# Designing an antibody against a DUF3081 domain-containing protein

The target, a DUF3081 domain-containing protein: MKHTLLRIANELNELILHSDARIECQFARHNDETFTVYLLHFDDRYELCISHLSISTNYSDEEAQEIYEQMKRVIAGEELINE

The starting antibody Fv, numbered sequentially along each chain: VH: EVQLVESGGGLVQPGGSLRLSCAASGFTSNNYVMHWVRQAPGKGLEWVASINLKDLITYYADSVKGRFTISADTSKNTAYLQMNSLRAEDTAVYYCARTRARPVPKTDDPGNYWGQGTLVTVSS VL: DIQMTQSPSSLSASVGDRVTITCRASQSLVTDLAWYQQKPGKAPKLLIYSATRLASGVPSRFSGSRSGTDFTLTISSLQPEDFATYYCQQYDFLSARLTFGQGTKVEIK

Folding the sequences together gives this model.
């Protein structure tokens, strides 16, 4: 999963480069074995003008792919992040 | 409705161990964070530890790092606090609380819930 | 680390008084702030979330406001059931940390 997260982070950064959305990508280490890719979305429609999606090293490949597809739709401006 | 019930408090000697439980009901999502917050007699609220229920990443206050371990069993909807090497200053009412893991589009549900607390006394 | 400095630590007031309690955040990153009421022997009760939004079932005499890193809880006309201790609480969604102010005890004059 660590290498998959790195690939996703690199792909997200490339997508962000070509988007008008207010987006940040963060790759964070929590401990020796736990990493998270965050996608931060800034939009005034959120309660606090920001929300995020994340993929962590303990996620299944199916969950990671599903969240990654959602991240792409958010970057493209197609949807907001929900519960 | 969301309910949180703490248990496992009691009297323990310094250097001892104790395990607290927080049983949660009234929800099915794991996009939440569970917290332990304590309140020493006559004192304010102090955050102790947190666990994100989806990624199981844990966070600790400096005062408890290395001595306390937060964990969760999602099949039982229960969070735990394992407290080792207990000290007199750990004497407090321990609350569990739940918050959202992330902001959402504007809603009337704040997503913040608290249990009633369980007393831990560390005394000779 | 975000610190929440709450003032005053205590105040005395009469029924009908306007009461103002403040919290100051040590950093400008705080966006999710809540206010809680706590009575002896009870768990904290949520009053205000997202700095300004009134929780369900909370009387409209309670309000919250924000100016930069300064957050204010106001009770427009104090009622007998409002004598309690009040806490502000900051929550950081990314670090999952809660930070509490020291508390303000509101006492009958």
């Amino acid at each position: 999963m660590k290498h998959t997260l790195l690939r996703i982070a690199n792909e997200l950064n490339e997508l962000i480069l070509h988007s008008d959305a207010r987006i940040e990508c963060q790759f964070a280490r929590h401990n020796d074995e736990t990493f998270t890719v965050y996608l931060l979305h800034f939009d005034d429609r959120y309660e606090l003008c920001i929300s995020h999606l994340s993929i962590s090293t303990n996620y299944s490949d199916e969950e990671a792919q599903e969240i990654y597809e959602q991240m792409k739709r958010v970057i493209a401006g197609e949807e907001l992040i929900n519960e | 409705e969301v309910q949180l019930v703490e248990s496992g408090g009691g009297l323990v000697q310094p250097g001892g161990s104790l395990r607290l439980s927080c049983a949660a009901s009234g929800f099915t999502s794991n996009n939440y964070v569970m917290h332990w917050v304590r309140q020493a007699p006559g004192k304010g609220l102090e955050w102790v530890a947190s666990i994100n229920l989806k990624d199981l990443i844990t966070y600790y206050a400096d005062s408890v790092k290395g001595r306390f371990t937060i964990s969760a069993d999602t099949s039982k909807n229960t969070a735990y606090l394992q407290m080792n090497s207990l000290r007199a200053e750990d004497t407090a009412v321990y609350y569990c609380a739940r918050t959202r893991a992330r902001p959402v589009p504007k809603t009337d549900d704040p997503g913040n819930y608290w249990g009633q607390g369980t007393l831990v006394t560390v005394s000779s | 680390d975000i610190q929440m400095t709450q003032s005053p630590s205590s105040l005395s007031a009469s029924v009908g008084d306007r009461v103002t309690i403040t919290c100051r955040a040590s950093q400008s990153l705080v966006t999710d702030l809540a206010w809680y009421q706590q009575k002896p022997g009870k768990a904290p009760k949520l009053l205000i979330y997202s700095a300004t939004r009134l929780a369900s079932g909370v009387p409209s005499r309670f309000s919250g406001s924000r100016s930069g890193t300064d957050f204010t809880l106001t009770i427009s006309s104090l009622q007998p059931e409002d004598f309690a201790t009040y806490y502000c609480q900051q929550y950081d969604f990314l670090s999952a940390r809660l930070t509490f102010g020291q508390g303000t005890k509101v006492e009958i004059k």

Every structure and every effect on binding described here is computed, not measured.

## Around target Glu47 and Leu48

Heavy-chain Lys106 lies against target Tyr46 and Glu47, and light-chain Ser50 touches and hydrogen-bonds to that glutamate. Is heavy-chain K106H with light-chain S50Y expected to enhance or reduce affinity?

Neither is expected, so the starting design remains the parent sequence, on which new swaps are made. Tyr50 rests on target Glu47 and Leu48, while His106 only grazes target Arg45 and Glu47. The new packing may just offset the contacts given up.

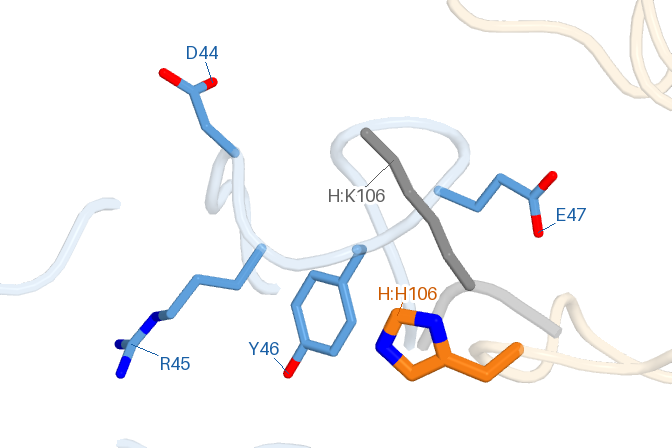
Heavy-chain K106H near target Arg45, Tyr46 and Glu47, with the old side chain gray, the new one orange and the target blue. Dashes in these pictures mark polar contacts in a single prediction; only those that persist from model to model count as bonds in the text.

Heavy-chain Pro105 sits against target Tyr46, and light-chain Ser50 hydrogen-bonds to target Glu47. Is heavy-chain P105E with light-chain S50N favourable or unfavourable for predicted binding?

Favourable, and this design becomes the parent sequence. Glu105 keeps the Tyr46 contact and adds a hydrogen bond to the backbone of target Glu47, a residue that Asn50 also bonds to. Light-chain Arg66 gains a bond to the backbone of target Leu48. These bonds plausibly outweigh the repulsion between the neighbouring glutamates, though neither swap can be credited alone.

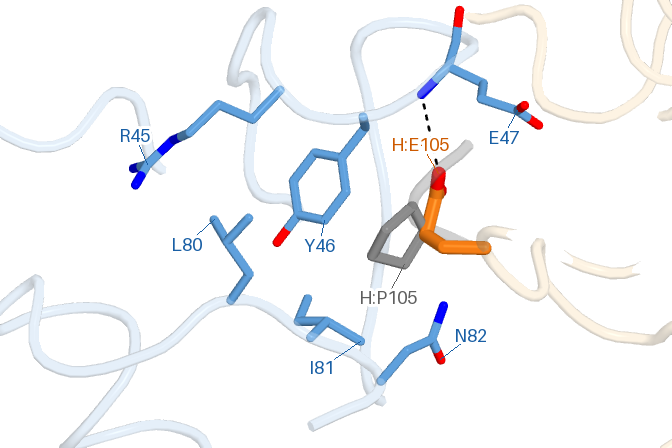
Heavy-chain P105E beside target Tyr46 and Glu47.

Light-chain Asn50 now hydrogen-bonds to target Glu47. Is the predicted binding of the N50W design stronger or weaker?

Much weaker. Trp50 covers target Glu47 and Leu48, but heavy-chain Glu105 loses its hold on target Tyr46 and the Glu47 backbone. The bulky indole may displace the adjacent heavy-chain loop.

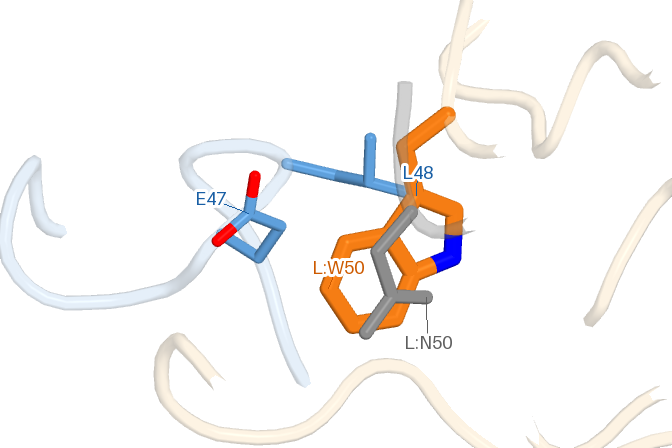
Light-chain N50W beside target Glu47 and Leu48.

Heavy-chain Pro103 skims target Ile50, Ser51, His52 and Asn82, while light-chain Thr31 touches target Ile50 and light-chain Asn50 bonds to target Glu47. Would dropping heavy-chain P103V with light-chain T31I/N50Y mean missing a better binder?

No, predicted binding declines. Val103 meets target Leu48, Ile31 stays on target Ile50, and Tyr50 lies over target Glu47 and Leu48. Light-chain Arg66 loses its backbone bond. Removing a loop-stiffening proline may be costly, but the swaps cannot be separated.

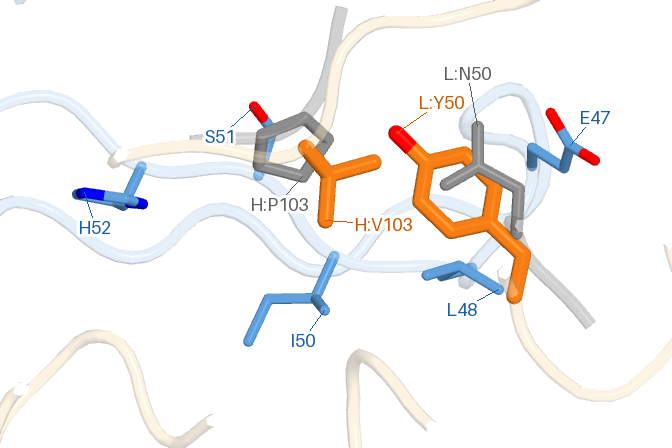
Heavy-chain P103V and light-chain N50Y near target Glu47, Leu48 and Ile50.

## From target His30 to the C-terminal tail

Heavy-chain Ile57 rests on target His30 and Thr34, and heavy-chain Arg102 lies along target His52 and hydrogen-bonds to target Asn82. Does I57L/R102N help, hurt or leave predicted binding unchanged?

It hurts badly. Leu57 and Asn102 keep the same packing partners, but the bond to Asn82 disappears, and heavy-chain Glu105 lets go of target Tyr46 and Glu47. The shorter asparagine may let CDR-H3 settle differently, although Leu57 could share the blame.

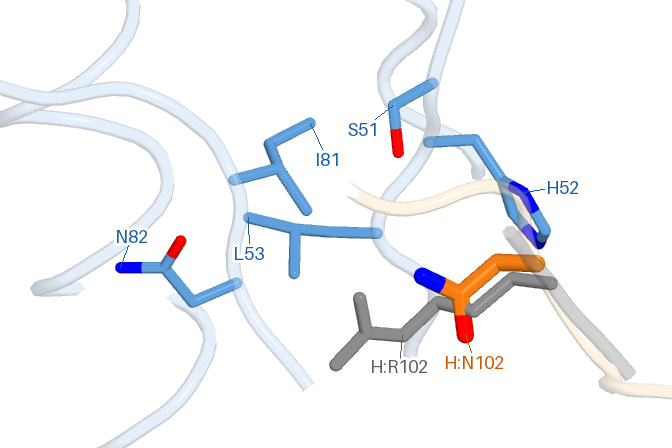
Heavy-chain R102N near target His52, Ile81 and Asn82.

Heavy-chain Tyr59 brushes target His30 and Tyr38, and light-chain Asn50 bonds to target Glu47. Is heavy-chain Y59L with light-chain N50W expected to enhance or reduce affinity?

It is expected to reduce it sharply. Leu59 makes no lasting contact, and Trp50 again covers target Glu47 and Leu48 while heavy-chain Glu105 loses its grip. This repeats the pattern of N50W alone, so the tryptophan may suffice to explain the drop.

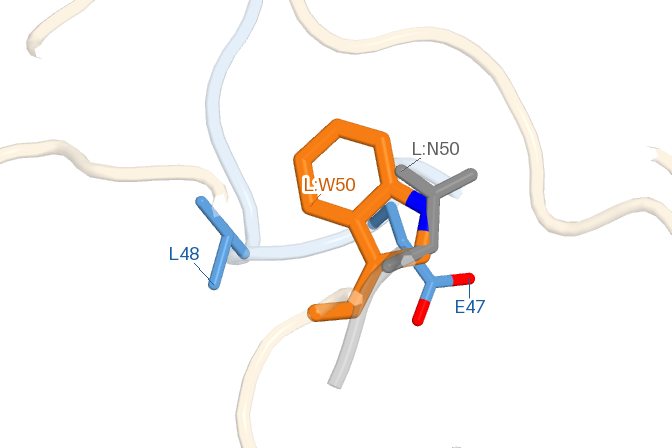
Light-chain N50W next to target Glu47 and Leu48.

Heavy-chain Asp55 touches and hydrogen-bonds to target Ser56, and makes a backbone hydrogen bond with target Asn58. Is D55L favourable or unfavourable for predicted binding?

Strongly unfavourable. The antibody can no longer be placed reliably on the target, so its new contacts are unknown. Leucine's side chain cannot hydrogen-bond, which suggests that this polar patch needs a polar partner.

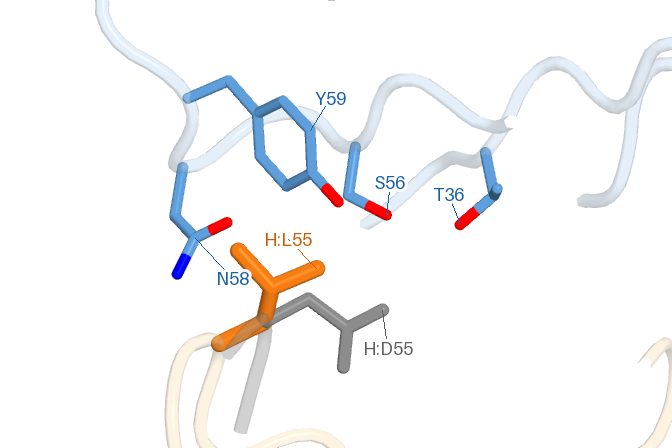
Heavy-chain D55L laid onto the parent's pose, near target Ser56 and Asn58.

Heavy-chain Lys54 forms a salt bridge with target Glu63 and contacts target Asn58 and Tyr59, while heavy-chain Arg102 engages target His52 and Asn82. Is the predicted binding of the K54M/R102L design stronger or weaker?

Far weaker, with no dependable model of the complex. Both swaps remove a positive charge facing an acidic target, a plausible cause that cannot be pinned on either one.

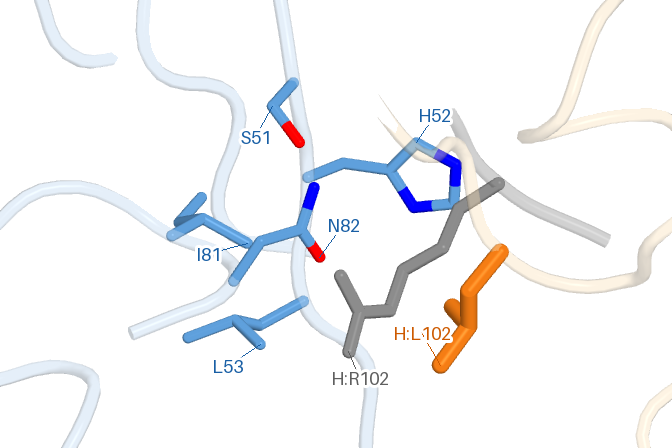
Heavy-chain R102L laid onto the parent's pose, near target His52 and Asn82.

## The target's strands and Asn58 loop

Light-chain Phe93 nestles against target Tyr38, Leu40 and His52. Would leaving out F93Y mean missing a better binder?

No, it is predicted to bind less well. Tyr93 makes only glancing contact with target Leu48 and His52, and light-chain Arg66 loses its backbone bond. The added hydroxyl probably fits poorly on this largely nonpolar patch.

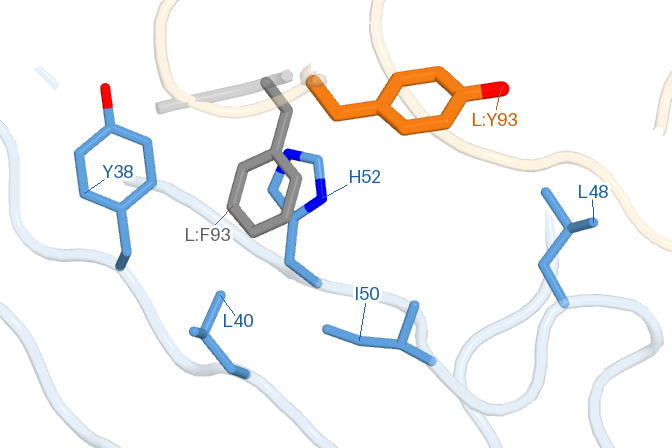
Light-chain F93Y among target Tyr38, Leu40, Leu48 and His52.

Heavy-chain Leu56 only just reaches target Asn58. Does L56F help, hurt or make no difference to predicted binding?

It hurts greatly. Phe56 is just as marginal a contact, so its own interactions do not explain the loss. The effect may be indirect: heavy-chain Lys54 and Glu105 lose their backbone hydrogen bonds with target Asn58 and Glu47, respectively.

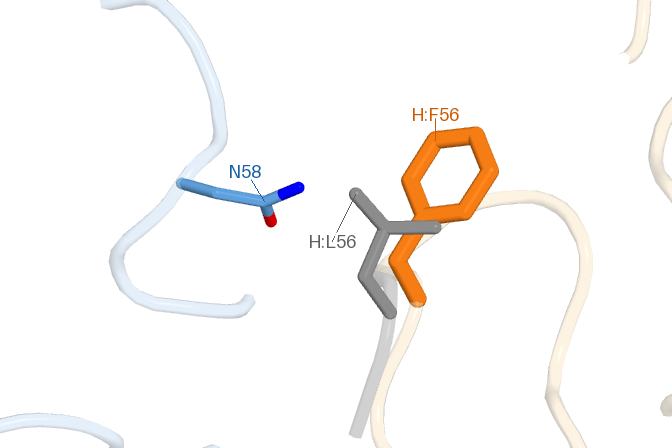
Heavy-chain L56F beside target Asn58.

Heavy-chain Asp55 bonds to target Ser56 and Asn58, heavy-chain Leu56 grazes that asparagine, and light-chain Leu94 leans on target Tyr38. Is heavy-chain D55H/L56F with light-chain L94N expected to enhance or reduce affinity?

A large reduction is expected, and no trustworthy binding arrangement emerges. L56F is damaging by itself, so the cost of the other swaps is unclear.

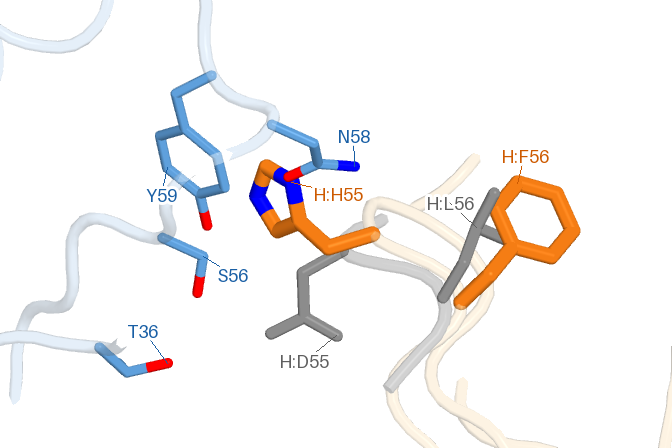
Heavy-chain D55H/L56F laid onto the parent's pose, near target Ser56, Asn58 and Tyr59.

Heavy-chain Ile57 sits on target His30 and Thr34, and light-chain Asn50 bonds to target Glu47. Is heavy-chain I57P with light-chain N50S favourable or unfavourable for predicted binding?

Very unfavourable, and the antibody's placement becomes uncertain. The starting design accommodates Ser50, so suspicion falls on the proline, which restricts the backbone and may distort CDR-H2.

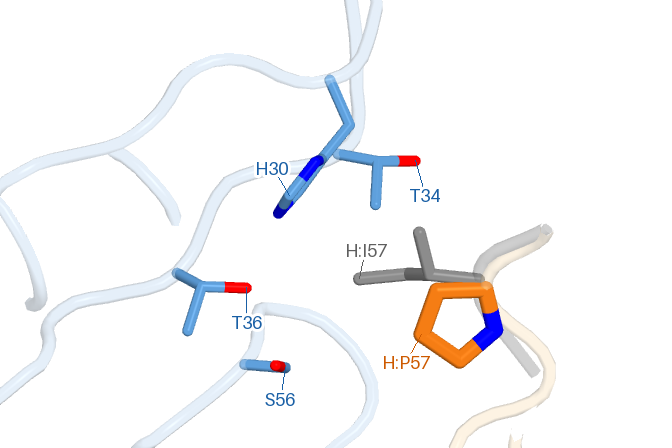
Heavy-chain I57P laid onto the parent's pose, near target His30 and Thr34.

## Around target Ile50

Heavy-chain Lys106 has no stable target contact in the parent sequence, light-chain Thr31 touches target Ile50, and light-chain Asn50 bonds to target Glu47. With heavy-chain K106H and light-chain T31W/N50Y, is predicted binding stronger or weaker?

Stronger, and all three swaps enter the parent sequence. Trp31 spreads across target Leu40, Ile50 and His52, Tyr50 rests on target Glu47 and Leu48, and His106 makes a backbone hydrogen bond with that glutamate. Burying nonpolar strand surface under the indole is a likely contributor, since earlier designs with Tyr50, with or without His106, show no gain. Still, no design isolates T31W.

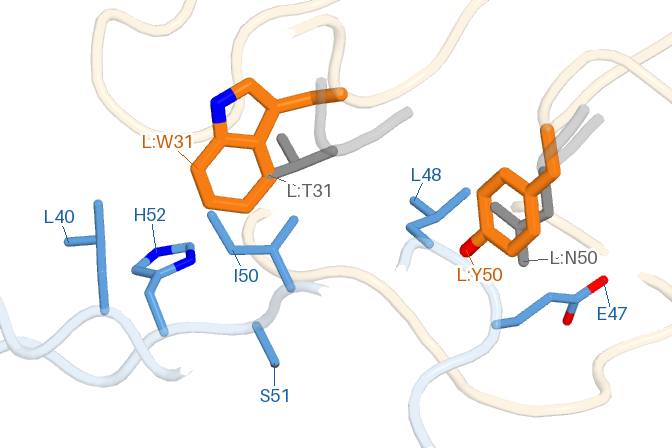
Light-chain T31W/N50Y near target Leu40, Glu47, Leu48, Ile50 and His52.

Light-chain Leu29 has only a faint contact with target Ile50. Would passing over L29R mean missing a better binder?

Yes, it is predicted to bind better, and it joins the parent sequence. Arg29 forms a salt bridge with target Glu24, while light-chain Trp31 trades target His52 for Phe42. The long, positive side chain appears to reach a charge that leucine cannot use.

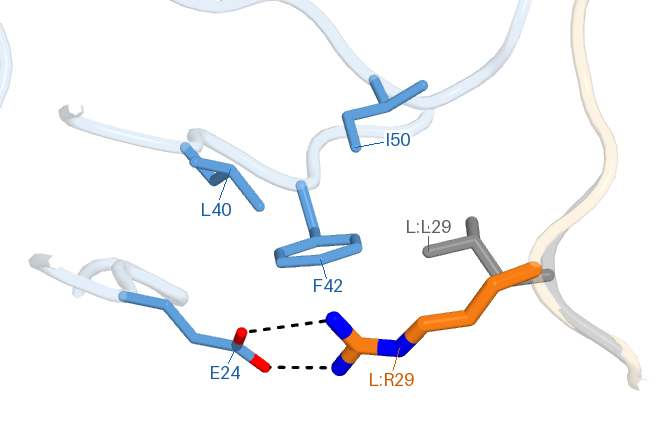
Light-chain L29R near target Glu24, Phe42 and Ile50.

## Around CDR-H2 and CDR-H3

Heavy-chain Ile57 contacts target His30 and Thr34, light-chain Phe93 covers target Leu40, Ile50 and His52, and light-chain Leu94 meets target Tyr38 and Leu40. Does heavy-chain I57Y with light-chain F93Q/L94T help, hurt or leave predicted binding unchanged?

It hurts severely, leaving no reliable picture of the complex. The light-chain swaps put polar groups against a hydrophobic patch, and tyrosine may be too large for its site. Either could be responsible.

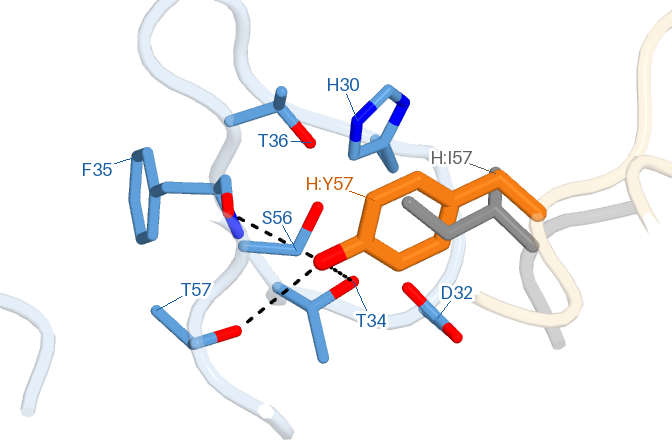
Heavy-chain I57Y near target His30, Thr34 and Thr36.

Heavy-chain Asp55 bonds to target Ser56 and Asn58, heavy-chain Glu105 holds target Tyr46 and Glu47, and light-chain Arg53 forms a salt bridge with target Glu47. Is heavy-chain D55Q/E105I with light-chain R53Y expected to enhance or reduce affinity?

It is expected to reduce it greatly. Gln55 keeps the aspartate's partners and adds target Ser54 and Tyr59. However, Ile105 merely touches target Tyr46, and Tyr53 merely touches target Glu47. Losing both the backbone bond and the salt bridge at Glu47 probably outweighs any gain.

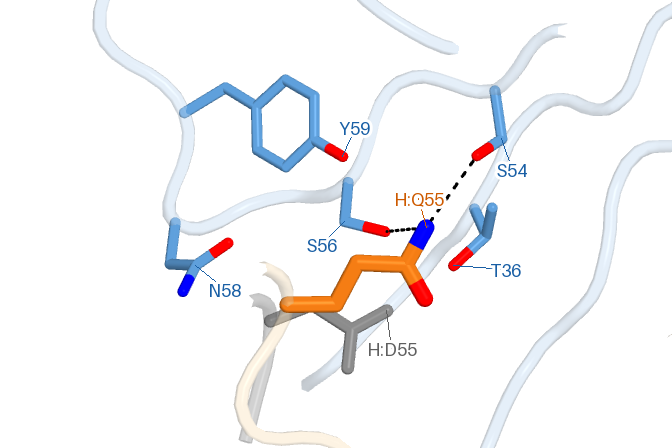
Heavy-chain D55Q beside target Ser54, Ser56, Asn58 and Tyr59.

Heavy-chain Tyr59 now rests on target His30, and heavy-chain Glu105 lies against target Tyr46 and Glu47, bonding to the latter's backbone. Is Y59S/E105W favourable or unfavourable for predicted binding?

Unfavourable, so the parent sequence stands. Ser59 has no steady partner, and Trp105 turns to target Asn82 and the backbone of target Ile81. Heavy-chain Arg102 loses its Ile81 contact, its bond to the target His52 backbone and its salt bridge with target Glu83. The indole may compete with that arginine, though Y59S could also contribute.

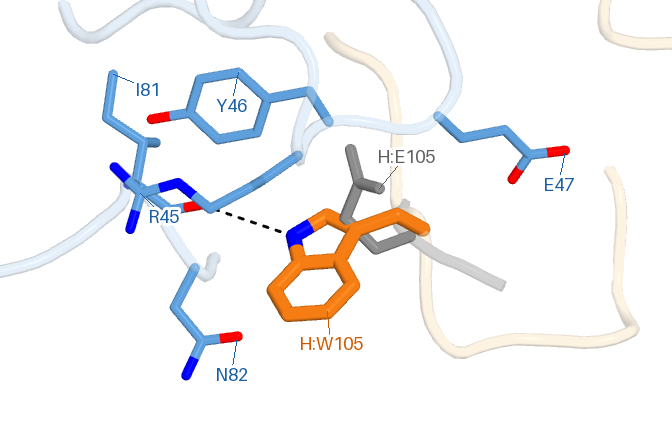
Heavy-chain E105W near target Tyr46, Glu47, Ile81 and Asn82.

## The whole interface

Which design comes out on top?

The one carrying heavy-chain P105E/K106H and light-chain L29R/T31W/S50Y. It is predicted to bind far better than the start, and its interface is modelled with confidence.

Its sequence: VH: EVQLVESGGGLVQPGGSLRLSCAASGFTSNNYVMHWVRQAPGKGLEWVASINLKDLITYYADSVKGRFTISADTSKNTAYLQMNSLRAEDTAVYYCARTRARPVEHTDDPGNYWGQGTLVTVSS VL: DIQMTQSPSSLSASVGDRVTITCRASQSRVWDLAWYQQKPGKAPKLLIYYATRLASGVPSRFSGSRSGTDFTLTISSLQPEDFATYYCQQYDFLSARLTFGQGTKVEIK

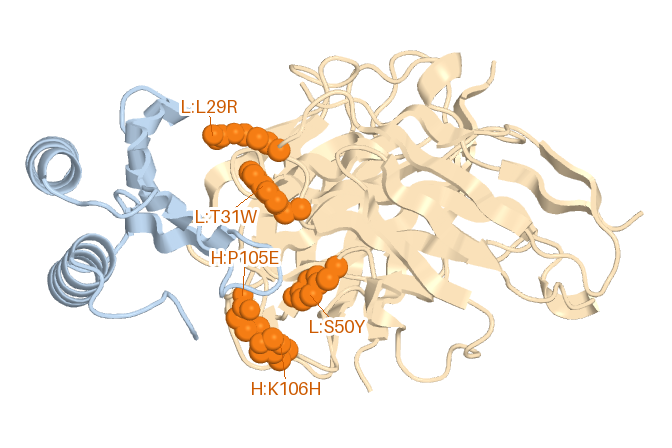
The final complex, with the target pale blue, the antibody pale orange and the side chains that differ from the start as orange spheres.

What does this target want from a binder?

The predictions favour hydrophobic cover for the target's Tyr38, Leu40, Phe42 and Ile50, supplied by light-chain Trp31, Phe93 and Leu94. Light-chain Tyr50 and heavy-chain Pro103 cover target Leu48, and heavy-chain Ile57 and Tyr59 sit against target His30.

They also favour positive side chains opposite the target's glutamates: light-chain Arg29 at Glu24, light-chain Arg53 at Glu47, heavy-chain Lys54 at Glu63 and heavy-chain Arg102 at Glu83. Hydrogen-bonding residues complete the fit, with heavy-chain Asp55 at target Ser56 and heavy-chain Glu105 at the target Glu47 backbone, a bond missing from several much weaker predicted binders.

Single swaps argue against tryptophan at light-chain 50, tyrosine at light-chain 93, leucine at heavy-chain 55 and phenylalanine at heavy-chain 56. With less certainty, combined swaps argue against replacing heavy-chain Ile57 or Glu105, or removing the positive charges that form salt bridges.